# Shaping a minibinder against a YbaK-domain protein

Charged side chains are comfortable in water, so a binder gains little by covering them unless it offers good partners in return. That is the problem at this site on a YbaK/aminoacyl-tRNA synthetase-associated domain-containing protein from Actinomycetota, where arginines and acidic residues, many on loops, mingle with prolines and a tyrosine.

Target sequence: MSRMDSSSANGAVAALTAAGVDFRLHQHPPARNFDELHLTGLNIETSAKTLAFTLADGRVVLAAIPGTARLRYPKLAAALGVSRSALRPADEDALAGLGMLPGGVAPFTTAEVTLLIERSLLDLPVLYCGGGSPELSVELSPTALLEVMPGAVVADLCADEPLAQ

Starting minibinder, 68 residues: SEAREILFGGSLPVEDFESEDVEDLYAYFRGEDEAHAGQDTPKARYFRRMYEAFRVIRAEFRAAEAAQ

Computed backbone of the complex, before any changes:
Amino acid sequence: MSRMDSSSANGAVAALTAAGVDFRLHQHPPARNFDELHLTGLNIETSAKTLAFTLADGRVVLAAIPGTARLRYPKLAAALGVSRSALRPADEDALAGLGMLPGGVAPFTTAEVTLLIERSLLDLPVLYCGGGSPELSVELSPTALLEVMPGAVVADLCADEPLAQ
Amino acid sequence: SEAREILFGGSLPVEDFESEDVEDLYAYFRGEDEAHAGQDTPKARYFRRMYEAFRVIRAEFRAAEAAQ
Repeated sequence: MSRMDSSSANGAVAALTAAGVDFRLHQHPPARNFDELHLTGLNIETSAKTLAFTLADGRVVLAAIPGTARLRYPKLAAALGVSRSALRPADEDALAGLGMLPGGVAPFTTAEVTLLIERSLLDLPVLYCGGGSPELSVELSPTALLEVMPGAVVADLCADEPLAQ
Repeated sequence: SEAREILFGGSLPVEDFESEDVEDLYAYFRGEDEAHAGQDTPKARYFRRMYEAFRVIRAEFRAAEAAQ
């Protein structure tokens, strides 16, 4: 009888599998940031980007927002009840702790994390988000996202205006 | 700029910062870089990169304020 090694690296796919939700994986050329999303061939209007932070108290935070939106730093800090300077970028070690690589941050993982979701993402019929590595994206419904991450906090995180031009 | 690219790779959207945010983060990363001085570890290199990025971003914010 063969056995899967529990040290498998992709914490995002592991979370999807463990939750048993419907999803599709898309493999594409690496997209390291939002500006490179066109390289994925996926619809950027229903894309989500996930920003990762470490807090001064050691928590790791993920903020999922529409790919076309701009995060408002003060809104994120207020939703977490922390000062803005307590939010620090997540380094590669923090991402590795979530089972993720830079450029592939997903809004789900088997690891301990605080997830905040921009409210307007839940209005989309489908989400395309990072899949744990820069070559992978996940297609799933907002309902499935909430099932994978039942402790997620829904909040107003973004600018009221769309990105300039 | 290389500073903005470093911060975006760390998932930090500089466009949302105000001058106060930049000053606070600059001071934090400067202190952490000093505390890790002389170490050759991934953490020490991370703090060095972040300090250098915020030093550049801080200079940009100050230049923009002076032009107003």

Nothing here is measured in a lab; every structure and every effect is a computer prediction. Each round mutates the parent sequence, meaning the best design so far, and is judged against it.

## Helix 2 of the binder

Round 1 tests F29Q, which is predicted to reduce binding. In the parent sequence, Phe29 rests against the target's Pro89, a common pairing of an aromatic face with a proline ring. Glutamine is polar and flexible, and the variant has no reliably modelled pose, so loss of that pairing is only an inferred cause.

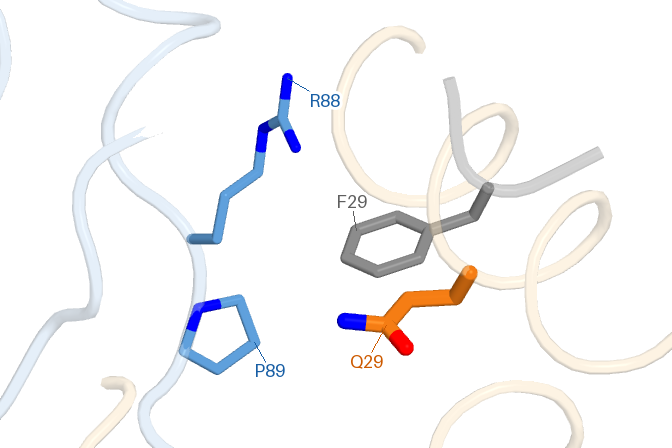
F29Q beside target Arg88 and Pro89, with the old side chain gray, the new one orange and target residues blue. Each close-up shows one of several predicted models, with close polar atoms joined by dashes; only those that persist from model to model count as bonds in the text.

In round 2, F29P appears to disfavor binding in the model. Again the binder cannot be placed with confidence. Proline removes the aromatic ring and also lacks the amide hydrogen that a helix uses, so it may disturb helix 2 as well.

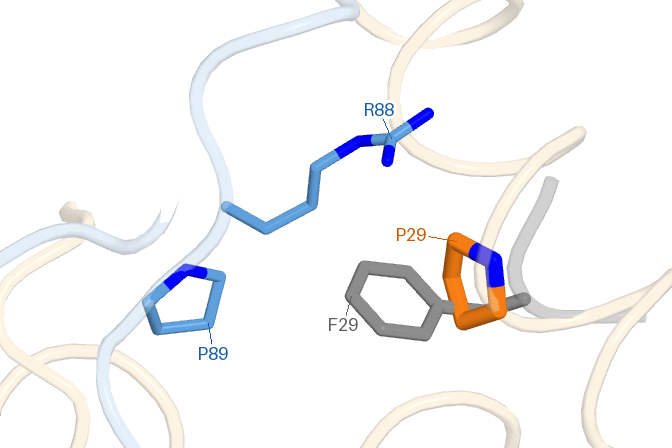
F29P, laid onto the parent's pose, with target Arg88 and Pro89.

Round 3 gives the F29H variant, which is expected to bind less tightly than the parent sequence. Its pose is uncertain too. Histidine keeps a flat ring, but a smaller and more polar one. Together, the three replacements suggest that target Pro89 prefers a large nonpolar partner here, and Phe29 stays.

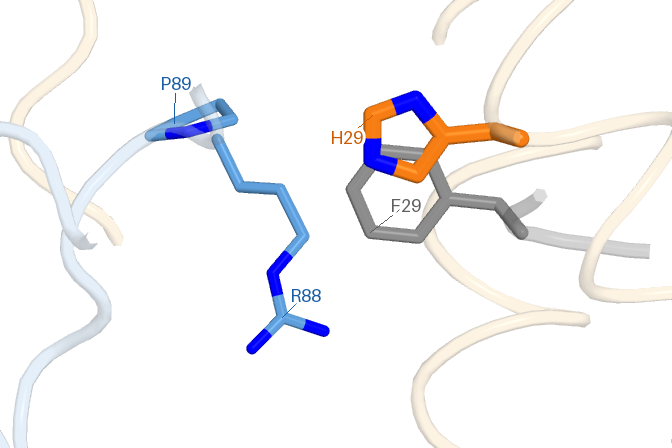
F29H near the target's Arg88 and Pro89.

From what the model says in round 4, D21E likely has no real effect on binding. The binder's Asp21 lies against target Tyr73 and forms a salt bridge with target Arg84. The longer glutamate keeps the tyrosine contact but loses the bridge, while the binder's Asp24 picks up Arg84. One acid seems to cover for another, and the parent sequence keeps Asp21.

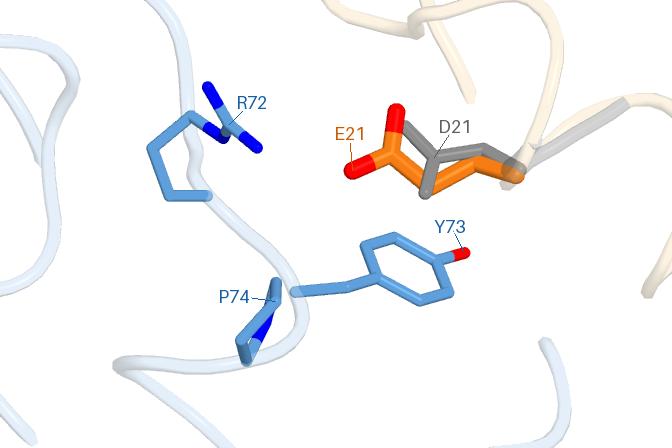
D21E with target Arg72, Tyr73 and Pro74, the old binder laid onto the new pose.

## The loop leading into helix 2

Round 5 introduces E18W, and its computed effect is to weaken binding. Glu18 has no consistent target partner at this stage, and the variant has no dependable pose, so the contacts do not explain the result. In general, an acid may suit arginine-rich surroundings better than a bulky indole does.

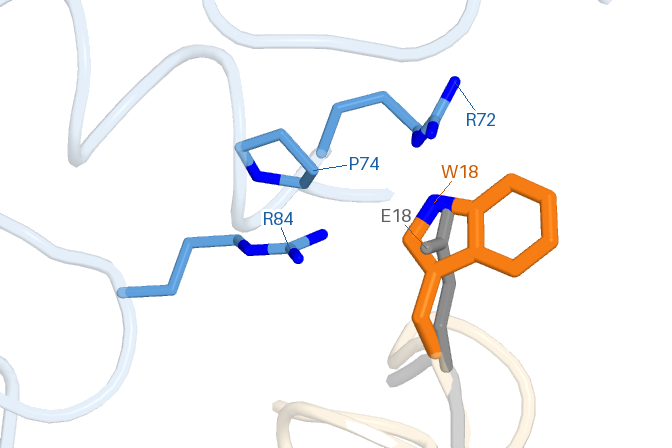
E18W, superimposed on the parent's pose, with target Arg72, Pro74 and Arg84.

Taken as a pair in round 6, D16E/F17W appears to disfavor modelled binding. The binder's Asp16 only brushes the target stretch from Arg70 to Tyr73, while its Phe17 sits against that tyrosine. Both mutations preserve chemical character and add size, and no convincing complex emerges. Crowding is plausible, but neither mutation can be singled out. The starting design remains the parent sequence.

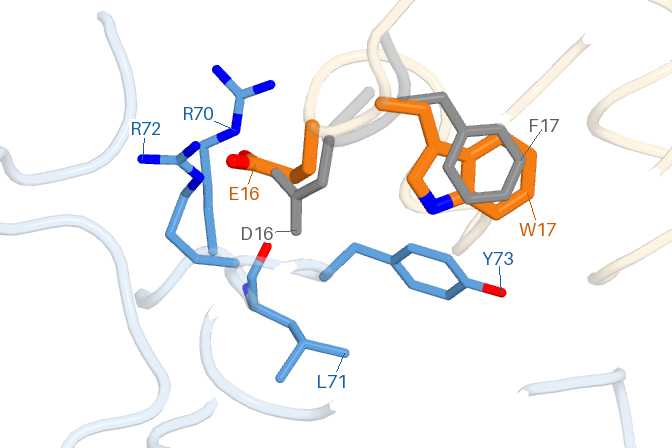
D16E/F17W, placed on the parent's pose, with target Arg70, Leu71, Arg72 and Tyr73.

## Helix 3 and the target loop around Asp91

Round 7 makes Y46W, and this variant is predicted to bind more tightly than the parent sequence. Like the tyrosine, tryptophan leans on target Asp91, and the binder's Lys43 now forms a salt bridge with that same aspartate. The broader ring may seat helix 3 so that the charges meet. Trp46 is carried forward.

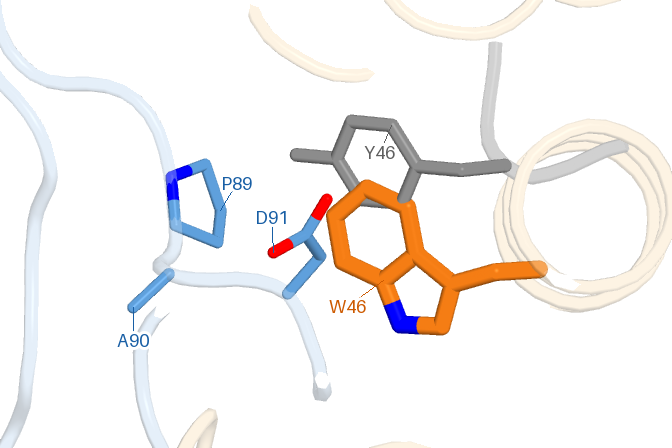
Y46W against target Pro89, Ala90 and Asp91.

According to the model, W46N in round 8 likely diminishes binding greatly. The ring that covered target Asp91 gives way to a short amide, and the binder's placement becomes uncertain. With tryptophan ahead of tyrosine and asparagine far behind tryptophan, this position seems to reward aromatic surface. Trp46 is retained.

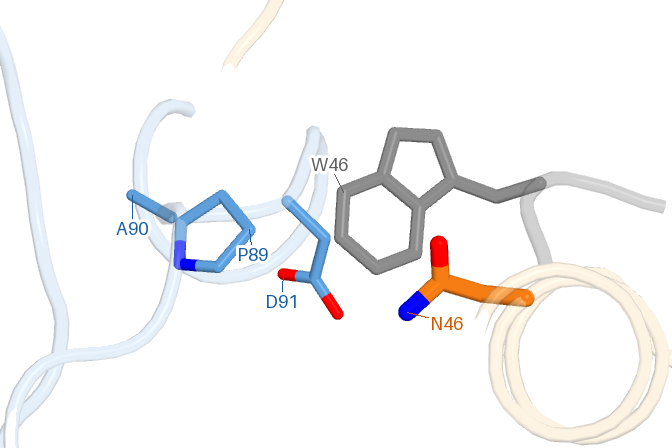
W46N with the target's Pro89, Ala90 and Asp91.

## Where helix 1 meets the loop

Round 9 tries S11I, which sharply reduces predicted binding. The binder's Ser11 makes glancing contact with target Thr50, Leu51, Gly103 and Val105. There is no trustworthy pose for the variant, but branched isoleucine may be too bulky for that space, and it has no hydroxyl to offer.

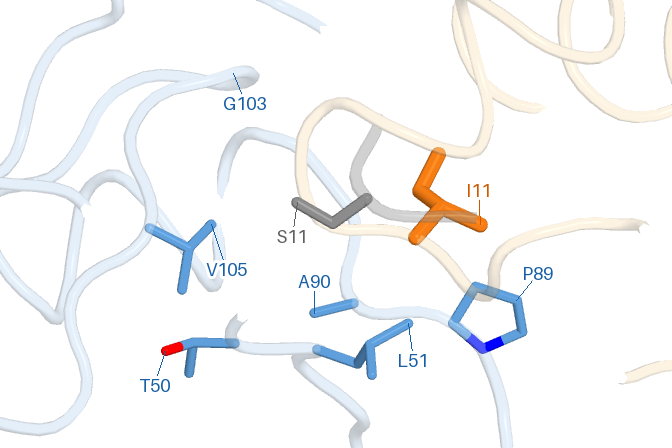
S11I among target Thr50, Leu51, Pro89, Ala90, Gly103 and Val105.

In round 10, S11G on its own appears to disfavor computed binding. Glycine just grazes target Leu51 and Ala52, and farther along the binder loop, the backbone of Asp16 loses a hydrogen bond to target Arg72. Added flexibility may unsettle the loop. Serine stays, perhaps because it is small and polar without being as floppy as glycine.

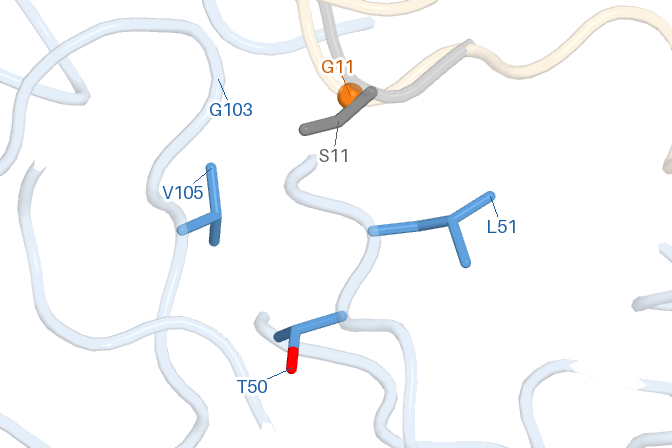
S11G near target Thr50, Leu51, Gly103 and Val105.

Round 11 gives the G9F variant, which is expected to bind far more tightly than the parent sequence. Gly9 hardly reaches target Pro102 and Gly103. Phenylalanine presses against both and against target Arg32, and its backbone forms a hydrogen bond with that of Gly103. A target glycine leaves its main chain accessible, so a flat ring can approach closely, which probably contributes to the gain. Phe9 joins the parent sequence.

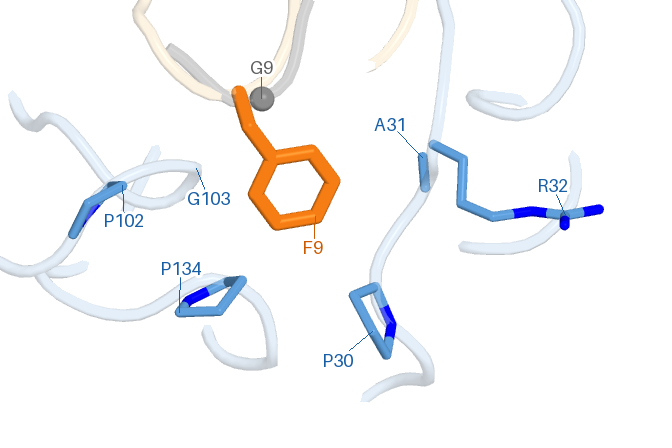
G9F with target Pro30, Ala31, Arg32, Pro102, Gly103 and Pro134.

## Helix 2 opposite target Arg88

For round 12, the model says that D24S/L25D likely diminishes binding by a wide margin. In the current parent sequence, Asp24 touches target Ser85 and pairs with target Arg88, while Leu25 lies on target Pro89. In the variant, Ser24 hydrogen-bonds to Arg88 through both backbone and side chain, and Asp25 takes over the salt bridge while still touching Pro89.

These new polar contacts look attractive, but placing a carboxylate against proline may cost more in lost hydration than they return. The two mutations are not separated here, and both are dropped.

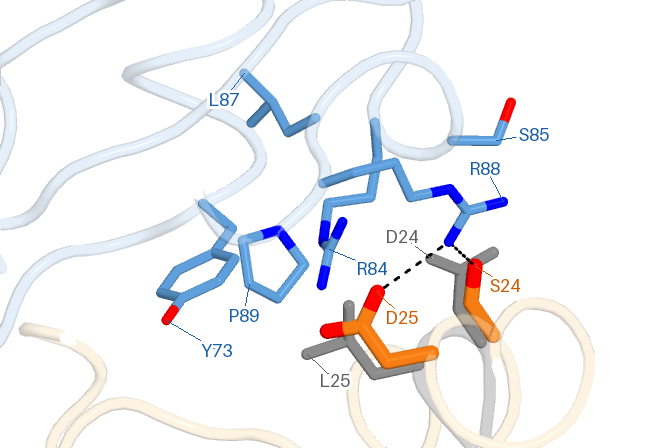
D24S/L25D facing target Tyr73, Arg84, Ser85, Leu87, Arg88 and Pro89.

Round 13 tests D24Q, whose predicted effect is to lower binding. Neutral glutamine rests against target Arg84, giving up both the Ser85 contact and the Arg88 salt bridge. Both variants that remove this acid fare worse, which suggests that its charge is useful at this exact position. Asp24 remains.

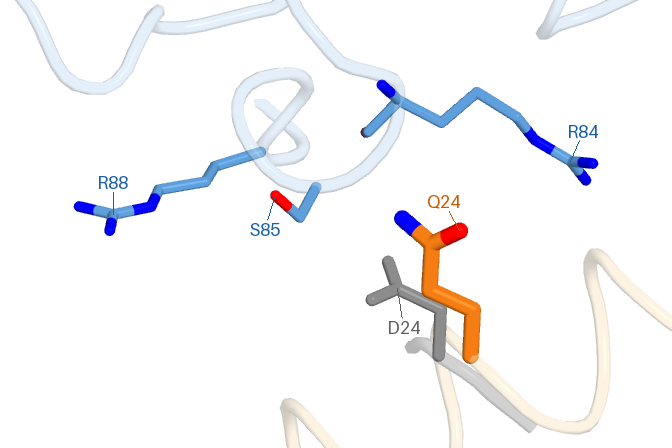
D24Q beside target Arg84, Ser85 and Arg88.

## The target loops at Pro102 and Pro89

Taken on its own in round 14, F9R appears to disfavor binding in the prediction. Arginine preserves the backbone hydrogen bond to target Gly103 but loses the packing against Arg32, Pro102 and Gly103. It also brings a positive charge near the target's arginine. The backbone bond alone therefore seems insufficient to account for the advantage of Phe9.

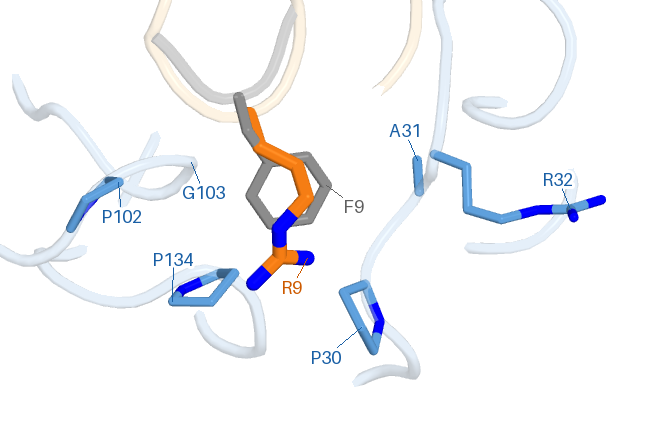
F9R near target Arg32, Pro102, Gly103 and their neighbors.

Round 15 combines F9M/Y28R, giving a complex modelled as less tight than the parent's. Methionine keeps the backbone bond and the contacts with target Arg32 and Gly103, but misses Pro102. The binder's Tyr28 lies along target Arg88, whereas Arg28 instead hydrogen-bonds to the backbone of target Ser85 and Leu87.

Elsewhere, binder Asp24 loses its bridge to Arg88, and binder Glu5 comes close to the like-charged target Glu36. Either mutation could be responsible for the decline, and neither is kept.

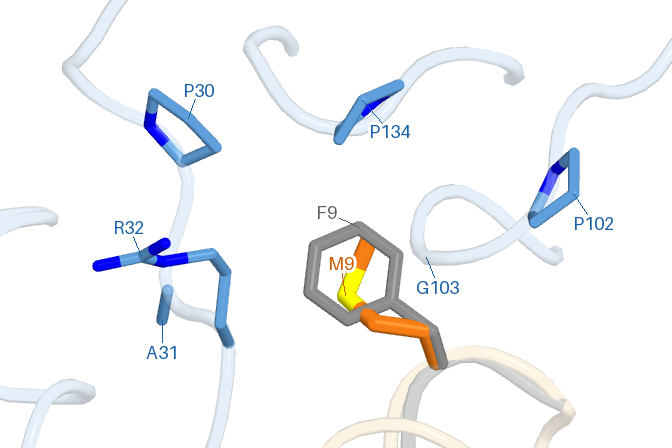
The F9M mutation with target Arg32, Pro102, Gly103 and nearby residues.

Round 16 is the reversion W46Y, which the model indicates likely weakens binding. By now Trp46 spans target Pro89, Ala90 and Asp91, while tyrosine reaches only Asp91. Binder Glu15 gains a contact with target Arg70 and binder Lys43 a bridge to target Asp93, but binder Glu18 loses its bridge to target Arg72. The apparent preference for the larger ring holds in this newer background, so Trp46 stays.

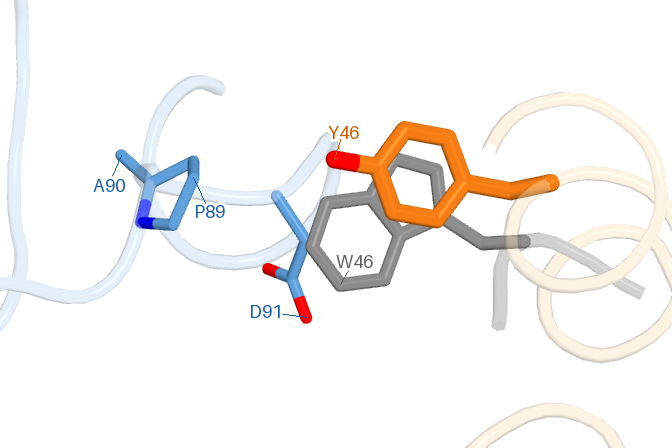
W46Y alongside target Pro89, Ala90 and Asp91.

Round 17 introduces L25F, and its computed effect is to improve binding. Leucine contacts target Pro89; phenylalanine keeps that contact and also reaches target Tyr73. One nonpolar side chain now links two target rings, a reading consistent with the poor result of the variant containing Asp25. Phe25 is carried forward.

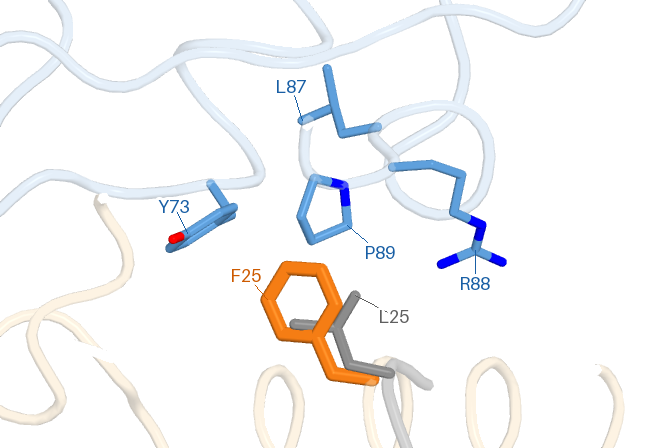
L25F with target Tyr73, Leu87, Arg88 and Pro89.

Taken together in round 18, E5D/G10Y appears to favor predicted binding. Glu5 lies against target Arg32, whereas the shorter Asp5 hydrogen-bonds to target Asn33. Gly10 has no lasting contact, but Tyr10 nestles against target Pro102 and Glu92 and hydrogen-bonds to the latter. The binder's Trp46 also gains contact with target Pro89 in this comparison. Tyrosine plausibly suits a spot that offers both a proline ring and a carboxylate, although the gain belongs to the pair, and both mutations are kept.

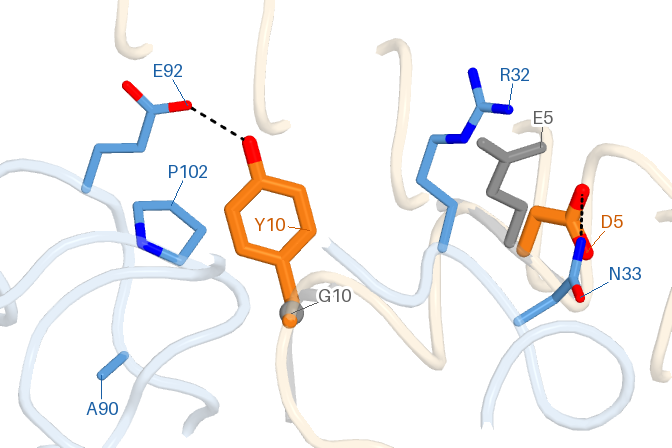
E5D/G10Y with target Arg32, Asn33, Ala90, Glu92 and Pro102.

## The interface as a whole

The best design carries E5D/G9F/G10Y/L25F/Y46W. Its interface is modelled with confidence, and it is predicted to bind far better than the starting design.

Final sequence: SEARDILFFYSLPVEDFESEDVEDFYAYFRGEDEAHAGQDTPKARWFRRMYEAFRVIRAEFRAAEAAQ

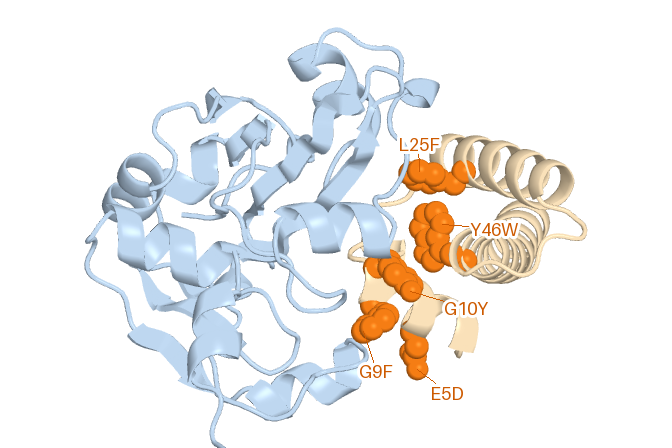
The final complex, with the target pale blue, the binder pale orange and side chains that differ from the start as orange spheres.

The predictions favor aromatic side chains over the target's prolines and their neighbors. Around target Pro89, that means binder Phe25, Phe29 and Trp46, accompanied by Leu12 and Tyr28. Around target Pro102, it means Phe9, with its backbone bond to Gly103, and Tyr10, favored together with Asp5. Binder Phe17 and Phe25 cover target Tyr73, while Phe8, never mutated, meets target Arg32, Asn33, Phe34 and Leu37.

Around these rings, the modelled interface matches opposite charges. Binder Asp16, Glu18, Asp21 and Lys43 pair with target Lys49, Arg72, Arg84 and Asp91, respectively. Either acid serves at binder position 21, and aspartate is preferred at 24, although its salt bridge is not evident in the final model. Position 11 favors serine, which ends up hydrogen-bonded to the backbone of target Thr50.

The predictions argue against smaller or more polar replacements at binder positions 9, 29 and 46, isoleucine or glycine at 11, tryptophan at 18, and enlarging 16 and 17 together. Near target Pro89, they favor broad nonpolar coverage over moving a charge inward, even when that charge finds a salt bridge.